# A nanobody at the acidic face of SdhE

Let's begin with a glutamate. It sits on a helix of our target, the FAD assembly factor SdhE from an Alphaproteobacteria bacterium, and all three binding loops of our starting nanobody reach it. Every structure and binding effect here is a computed estimate that experiments would have to confirm.

The target: MSESQQDKVRRLIYQSCYTGTRETDTLLCQFAKDTLSDMDETELNSYEDLLELGDPAIWGIVSGQLETPANFNRLALDRLITHVKSRQ

The starting nanobody: QVQLQESGGGLVQAGGSLRLSCAASGNISSIRGMGWYRQAPGKEREFVAAISSKGATYYADSVKGRFTISRDNAKNTVYLQMNSLKPEDTAVYYCASLRYQYWGQGTQVTVSS

Computed backbone of the complex, before any changes:
Amino acid sequence: MSESQQDKVRRLIYQSCYTGTRETDTLLCQFAKDTLSDMDETELNSYEDLLELGDPAIWGIVSGQLETPANFNRLALDRLITHVKSRQ
Amino acid sequence: QVQLQESGGGLVQAGGSLRLSCAASGNISSIRGMGWYRQAPGKEREFVAAISSKGATYYADSVKGRFTISRDNAKNTVYLQMNSLKPEDTAVYYCASLRYQYWGQGTQVTVSS
Repeated sequence: MSESQQDKVRRLIYQSCYTGTRETDTLLCQFAKDTLSDMDETELNSYEDLLELGDPAIWGIVSGQLETPANFNRLALDRLITHVKSRQ
Repeated sequence: QVQLQESGGGLVQAGGSLRLSCAASGNISSIRGMGWYRQAPGKEREFVAAISSKGATYYADSVKGRFTISRDNAKNTVYLQMNSLKPEDTAVYYCASLRYQYWGQGTQVTVSS
């Protein structure tokens, strides 16, 4: 893979801000701008996998309505859940 | 722009099997994860299965062990193999390109008892 970590961060921020539902983009955009540049490669891959589950699954997991898949790396998800709770 | 087309739905008896296909066309280089959702009458659309761009697969608990999602990148097609079907699986099944909010028109699956 030839994508640099810096380029991956930029791509994932873009994907967080602009490519989903309006409501989910609002949440994920702020999280990504605040957090992704501080993530290591393993955390970034976890976040990429989270985005690829799709907005309904993301909302279901974050709200507690849907259980996380058993083999899912939770590193970025746990940080997102903390971020959501801190806004309340 | 991406177009998604589902096929393979139909009427099947309980215990039977169906394979759904979702063919993607258009600007397919922008597609990463793909998945299946379903909606029964009077219910909210619910997650069924997803496959990441890296090939990782995820399933709702209600279908785990019975449904298998797979991907043929050469054909830009995602499949949902549905085994041991139950009347509760009756729904319109939608293919989606996850995150970019592209959705197919849906294909009806009806499981008779």

We number sequentially along each chain, without an antibody scheme. That glutamate is the target's E52, and the binder meets it with R32 in CDR1, S52 and S53 in CDR2, and L98 in CDR3. Nearby, binder K54 pairs with target E48 and D49. Every substitution is in the binder, and each round builds on the running best.

## CDR2 and the patch around target L53

Here's what Y58→H does in round one: it lowers predicted affinity. The tyrosine rests against target L53, P69 and F72. Smaller, more polar histidine may suit that hydrophobic patch poorly, but the variant has no reliable pose to inspect.

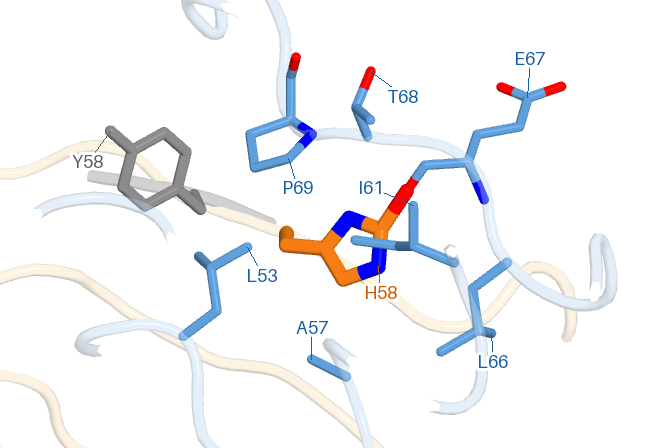
Y58→H near target L53 and P69, with the old side chain gray, the new one orange and target residues blue. The close-ups each come from a single predicted structure, whose polar contacts are dashed; the discussion ignores those that don't recur across predictions.

Once we consider Y58→R + L98→V + R99→D, binding is expected to decrease relative to the running best, again without a trustworthy pose. Binder R99 forms salt bridges with target D25 and D55, so an aspartate there plausibly turns attraction into repulsion. The other two substitutions may contribute.

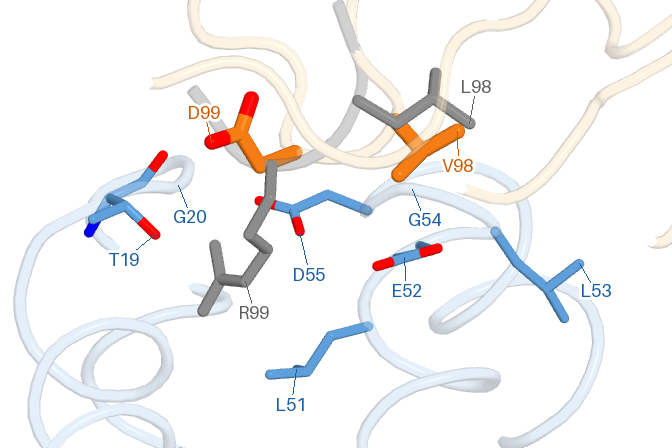
R99→D and L98→V laid onto the earlier pose, near target T19, E52 and D55.

The A56→I + Y58→A variant's predicted affinity rises sharply. A56 has no steady contact, whereas isoleucine lies against target D49 and P69; alanine at 58 only grazes the target. The pose shifts, bringing binder A50 onto target L53 and letting binder S52 hydrogen-bond to target D49. Moving bulk from 58 to 56 seems to reseat the loop, and the pair becomes our running best.

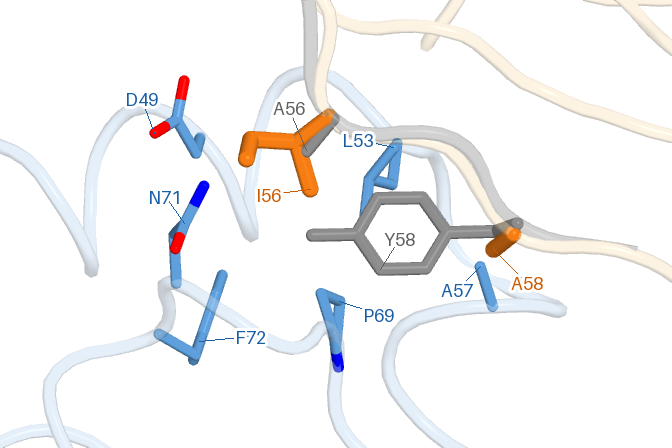
Y58→A and A56→I near target D49, L53 and P69, with the earlier binder laid onto the variant's pose.

## Along the acidic helix

Next, R32→S + K54→Y lowers predicted affinity. Both original residues form salt bridges to target E48, and K54 also pairs with target D49. Their neutral replacements hardly reach the helix, and those lost charge pairs are the likely cost.

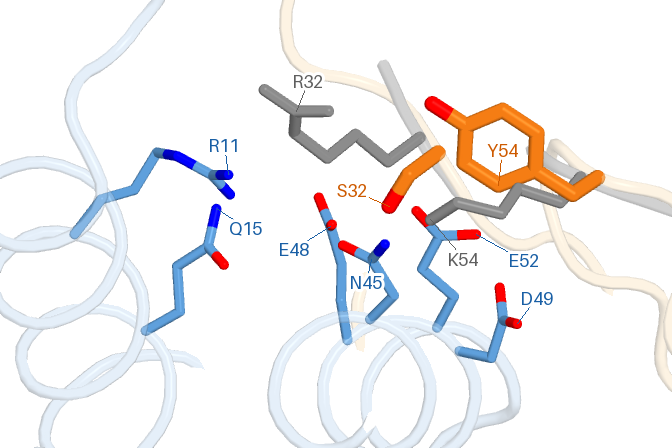
K54→Y and R32→S near target E48, D49 and E52.

With I28→T + K54→R + L98→N, binding is expected to increase greatly. Arginine keeps the salt bridge to target D49, gives up the one to E48, and leans on N45. Asparagine adds hydrogen bonds to the backbone of target E52 and L53, which a leucine side chain cannot make. Position 28 has no steady contact either way. We can't divide the credit, and all three carry forward.

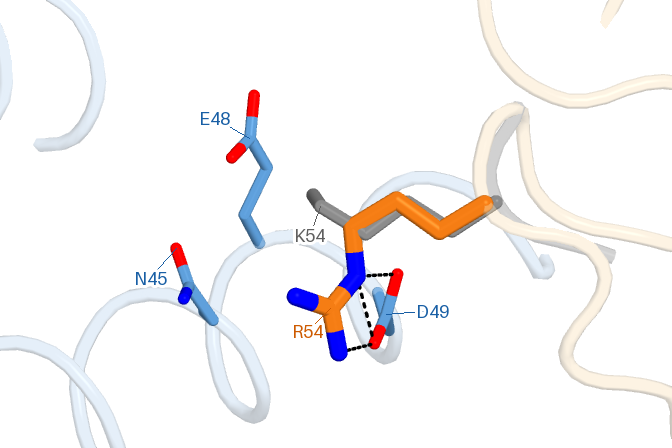
K54→R beside target N45, E48 and D49.

The S52→I variant's computed affinity falls. Isoleucine reaches target L53, but it has no hydroxyl to hydrogen-bond with target D49. Neighboring binder residues R54 and I56 also lose contacts, suggesting a tight spot.

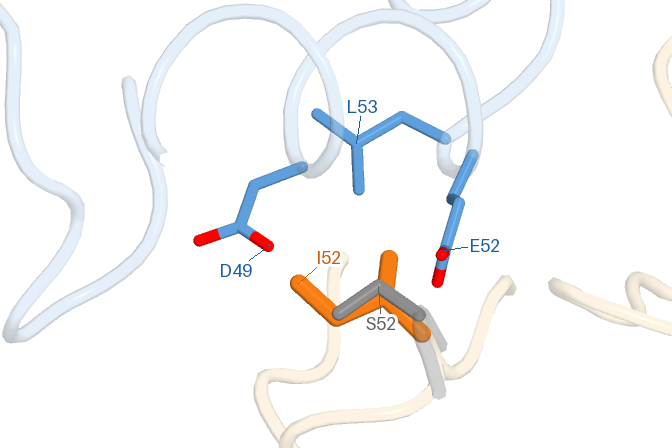
S52→I among target D49, E52 and L53.

Here's what S52→D + S53→A + Y100→R does: it lowers predicted affinity sharply, leaving no dependable pose. The two serines hydrogen-bond to target D49 and E52, while Y100 has no steady contact. Removing both hydroxyls and putting an acid beside those acids is a plausible cause.

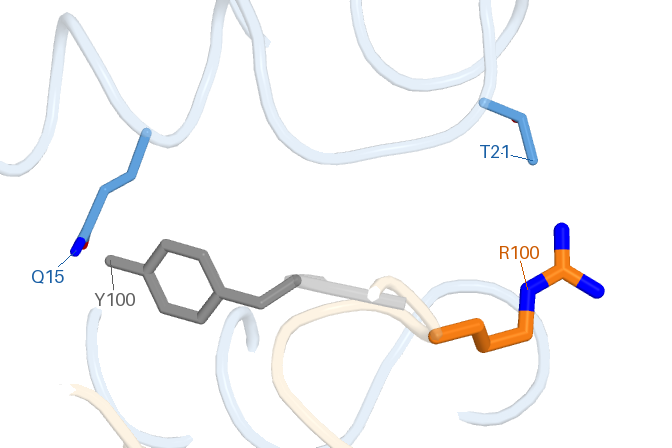
Y100→R laid onto the earlier pose, near target Q15 and T21.

Once R54→F is made, binding is expected to weaken. The ring still lies against target D49, but the salt bridge and the contact with target N45 disappear. This lone substitution suggests that packing cannot replace the positive charge.

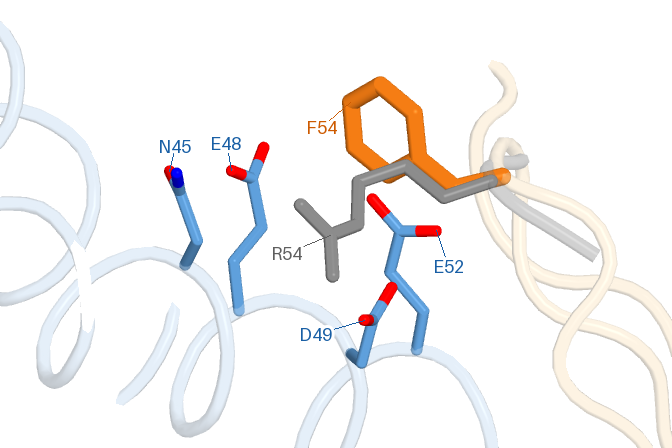
R54→F beside target N45, E48 and D49.

## Toward the target's P69 loop, with CDR3

The I56→K + N98→W + Y100→F variant's predicted affinity holds about level. Lysine keeps isoleucine's contacts and adds a hydrogen bond to the backbone of target A70. Tryptophan trades asparagine's hydrogen bonds for packing on target Q15, L51 and E52, while F100 just brushes target P56. Binder R99 loses its salt bridge to target D55. Gains and losses may cancel, and the running best stays.

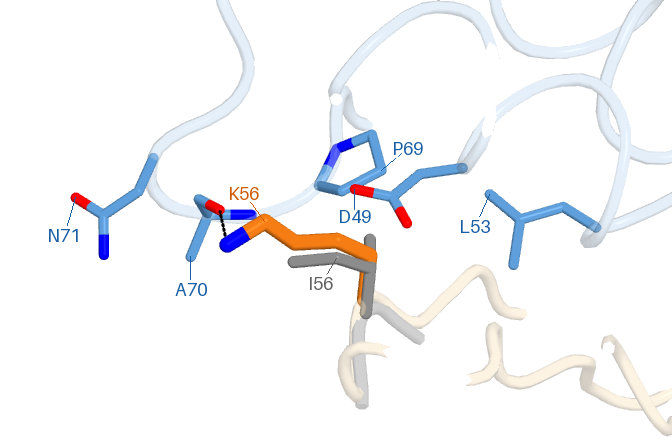
I56→K near target D49, P69 and A70.

Now I56→Y + N98→L + Y100→S lowers predicted affinity. Tyrosine extends to target F72, but leucine gives up the backbone hydrogen bonds, and binder S52 loses its bond to target D49. Position 100 stays out of steady contact. The extra packing apparently fails to repay the polar losses.

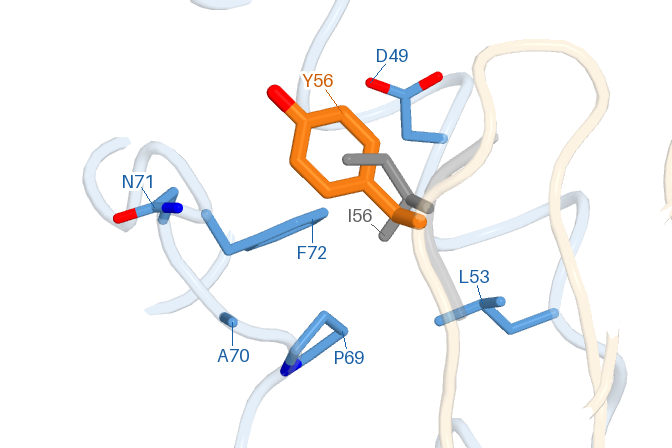
I56→Y near target D49, P69 and F72.

## Small residues beside target E52

For I51→L + S52→T, we expect binding to decrease. Position 51 goes from a glancing contact to no steady one. Threonine keeps the hydrogen bond to target D49 and also touches target L53, as isoleucine does at this position. A branched side chain may crowd the spot, though the contacts don't settle it.

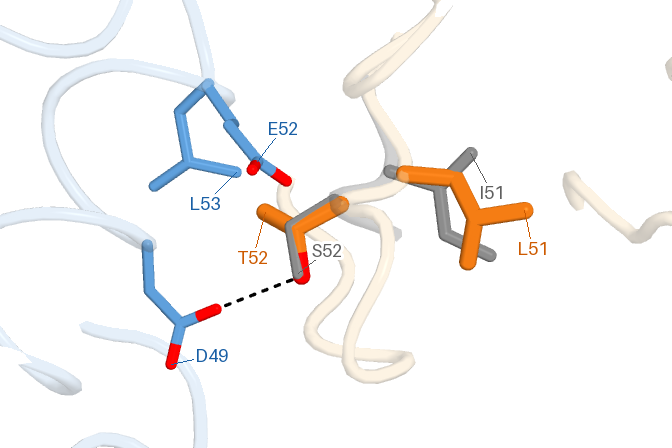
S52→T and I51→L near target D49, E52 and L53.

The G33→Y + I51→L + Y100→S variant's modelled affinity drops steeply. Glycine only skims target E52, whereas tyrosine presses on both E52 and L53; the other two positions have little or no contact. Perhaps there is too little room for a ring, since the added contact comes with no benefit.

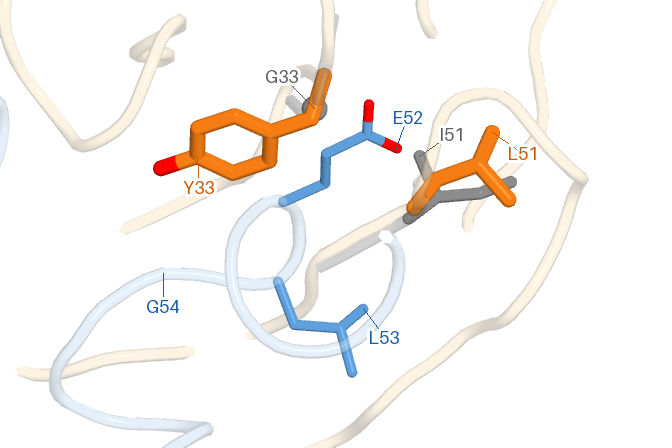
G33→Y and I51→L near target E52, L53 and G54.

## The binder's arginines and their neighbors

Here's what S52→E + R99→F does: it greatly lowers predicted affinity, and no convincing pose emerges. R99 hydrogen-bonds to target T19 and the Q15 backbone, and pairs with target D25 and D55. A phenylalanine side chain can do none of that, while glutamate at binder position 52 would probably face the target's acids.

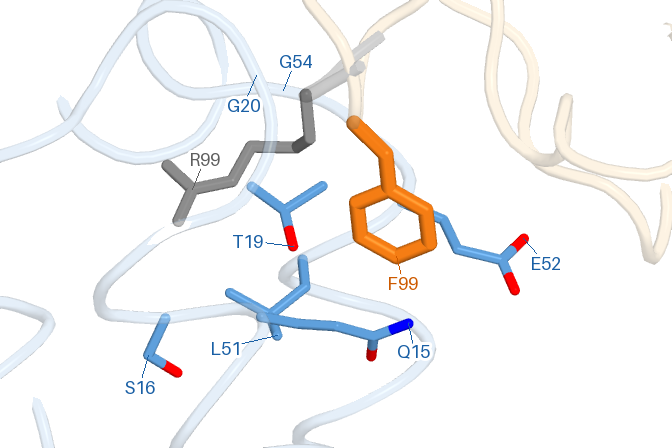
R99→F near target Q15, T19 and G20.

Once we consider R54→Y + A58→Y + Y100→H, binding is expected to fall far below the running best. Y54 hydrogen-bonds to target E48, Y58 spreads across target A57, I61, L66 and P69, and H100 reaches target G54 and D55. But binder position 54 loses its salt bridge to target D49, and binder K64 loses its own to target E67. Those charge pairs may outweigh the new contacts.

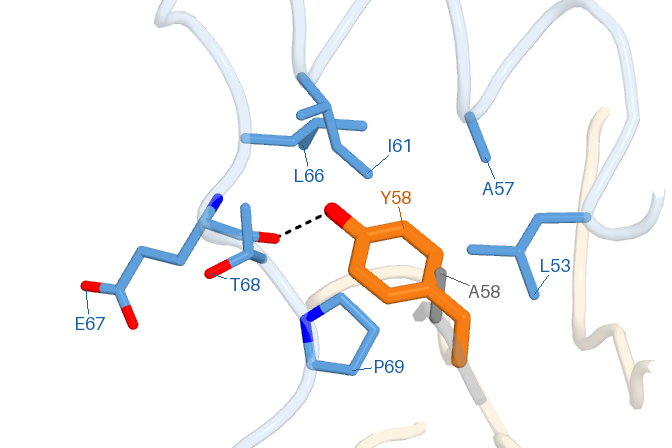
A58→Y near target A57, I61, L66 and P69.

## From CDR1 across to CDR3

The G33→A variant's predicted affinity decreases sharply. The added methyl group sits against target E52, and binder F47 loses contact with target A57, although binder Y100 gains contacts. Alongside the tyrosine result, this suggests that position 33 needs glycine's small size or its backbone freedom.

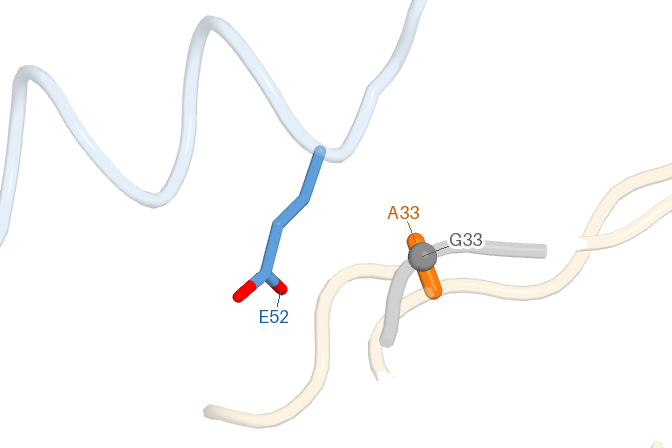
G33→A beside target E52.

Then R54→Y + I56→D lowers predicted affinity. Tyrosine hydrogen-bonds to target N45 and E48 but forfeits the salt bridge to D49. Aspartate loses isoleucine's contact with target P69 and brings a negative charge close to that same D49. Both substitutions plausibly worsen the charge match.

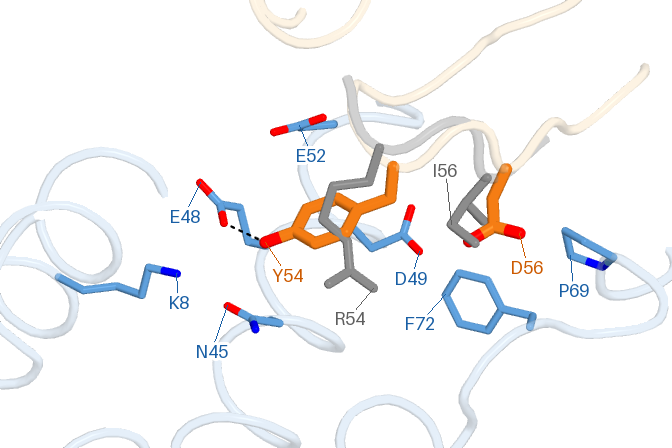
R54→Y and I56→D near target N45, E48, D49 and F72.

With Y100→S, binding is expected to increase, and the substitution carries forward. Neither side chain touches the target steadily, so direct contacts don't explain the gain. Elsewhere, binder R32 now rests on target R11, and binder F47 on target L66. The result also suggests that, in the two earlier variants containing this serine, the accompanying substitutions cause the predicted losses.

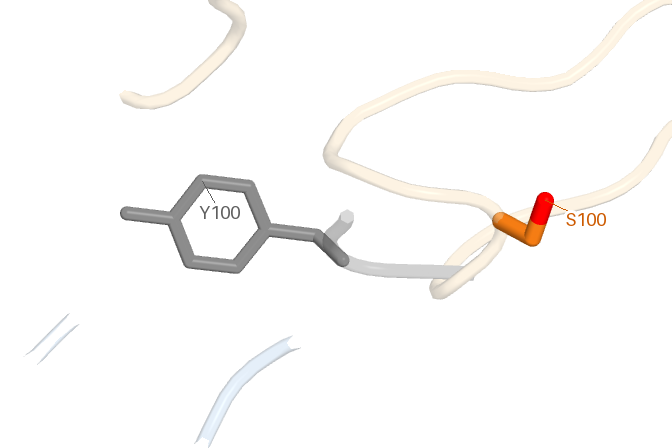
Y100→S with the earlier binder laid onto the variant's pose, and no target residue close enough to draw.

## What this target asks of a binder

The best design overall combines I28→T + K54→R + A56→I + Y58→A + L98→N + Y100→S. It has a confidently modelled interface and is predicted to bind far better than the start.

Its sequence: QVQLQESGGGLVQAGGSLRLSCAASGNTSSIRGMGWYRQAPGKEREFVAAISSRGITAYADSVKGRFTISRDNAKNTVYLQMNSLKPEDTAVYYCASNRSQYWGQGTQVTVSS

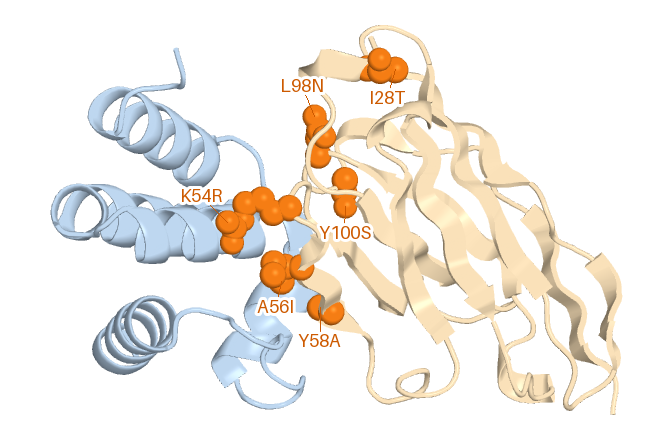
The final complex, with the target pale blue, the binder pale orange and side chains that differ from the start as orange spheres.

The predictions favor positive charges facing the target's acids: binder R32 at target E48, R54 at D49, R99 at D25 and D55, and framework K64 at E67. Between these, they favor small hydrogen-bonding residues, with binder S52 and S53 engaging target D49 and E52, and glycine at binder position 33.

For packing, they favor a side chain such as binder I56 reaching target P69, alanines at binder positions 50 and 58 over target L53, and framework F47 against target P56, A57 and L66. Serine is preferred to tyrosine at binder position 100, while the separate value of T28 and N98 remains untested.

What the predictions discourage is adding acids near the target's own, trading salt bridges for aromatic rings, and enlarging binder positions 33 or 52, even when the larger residue touches more of the target.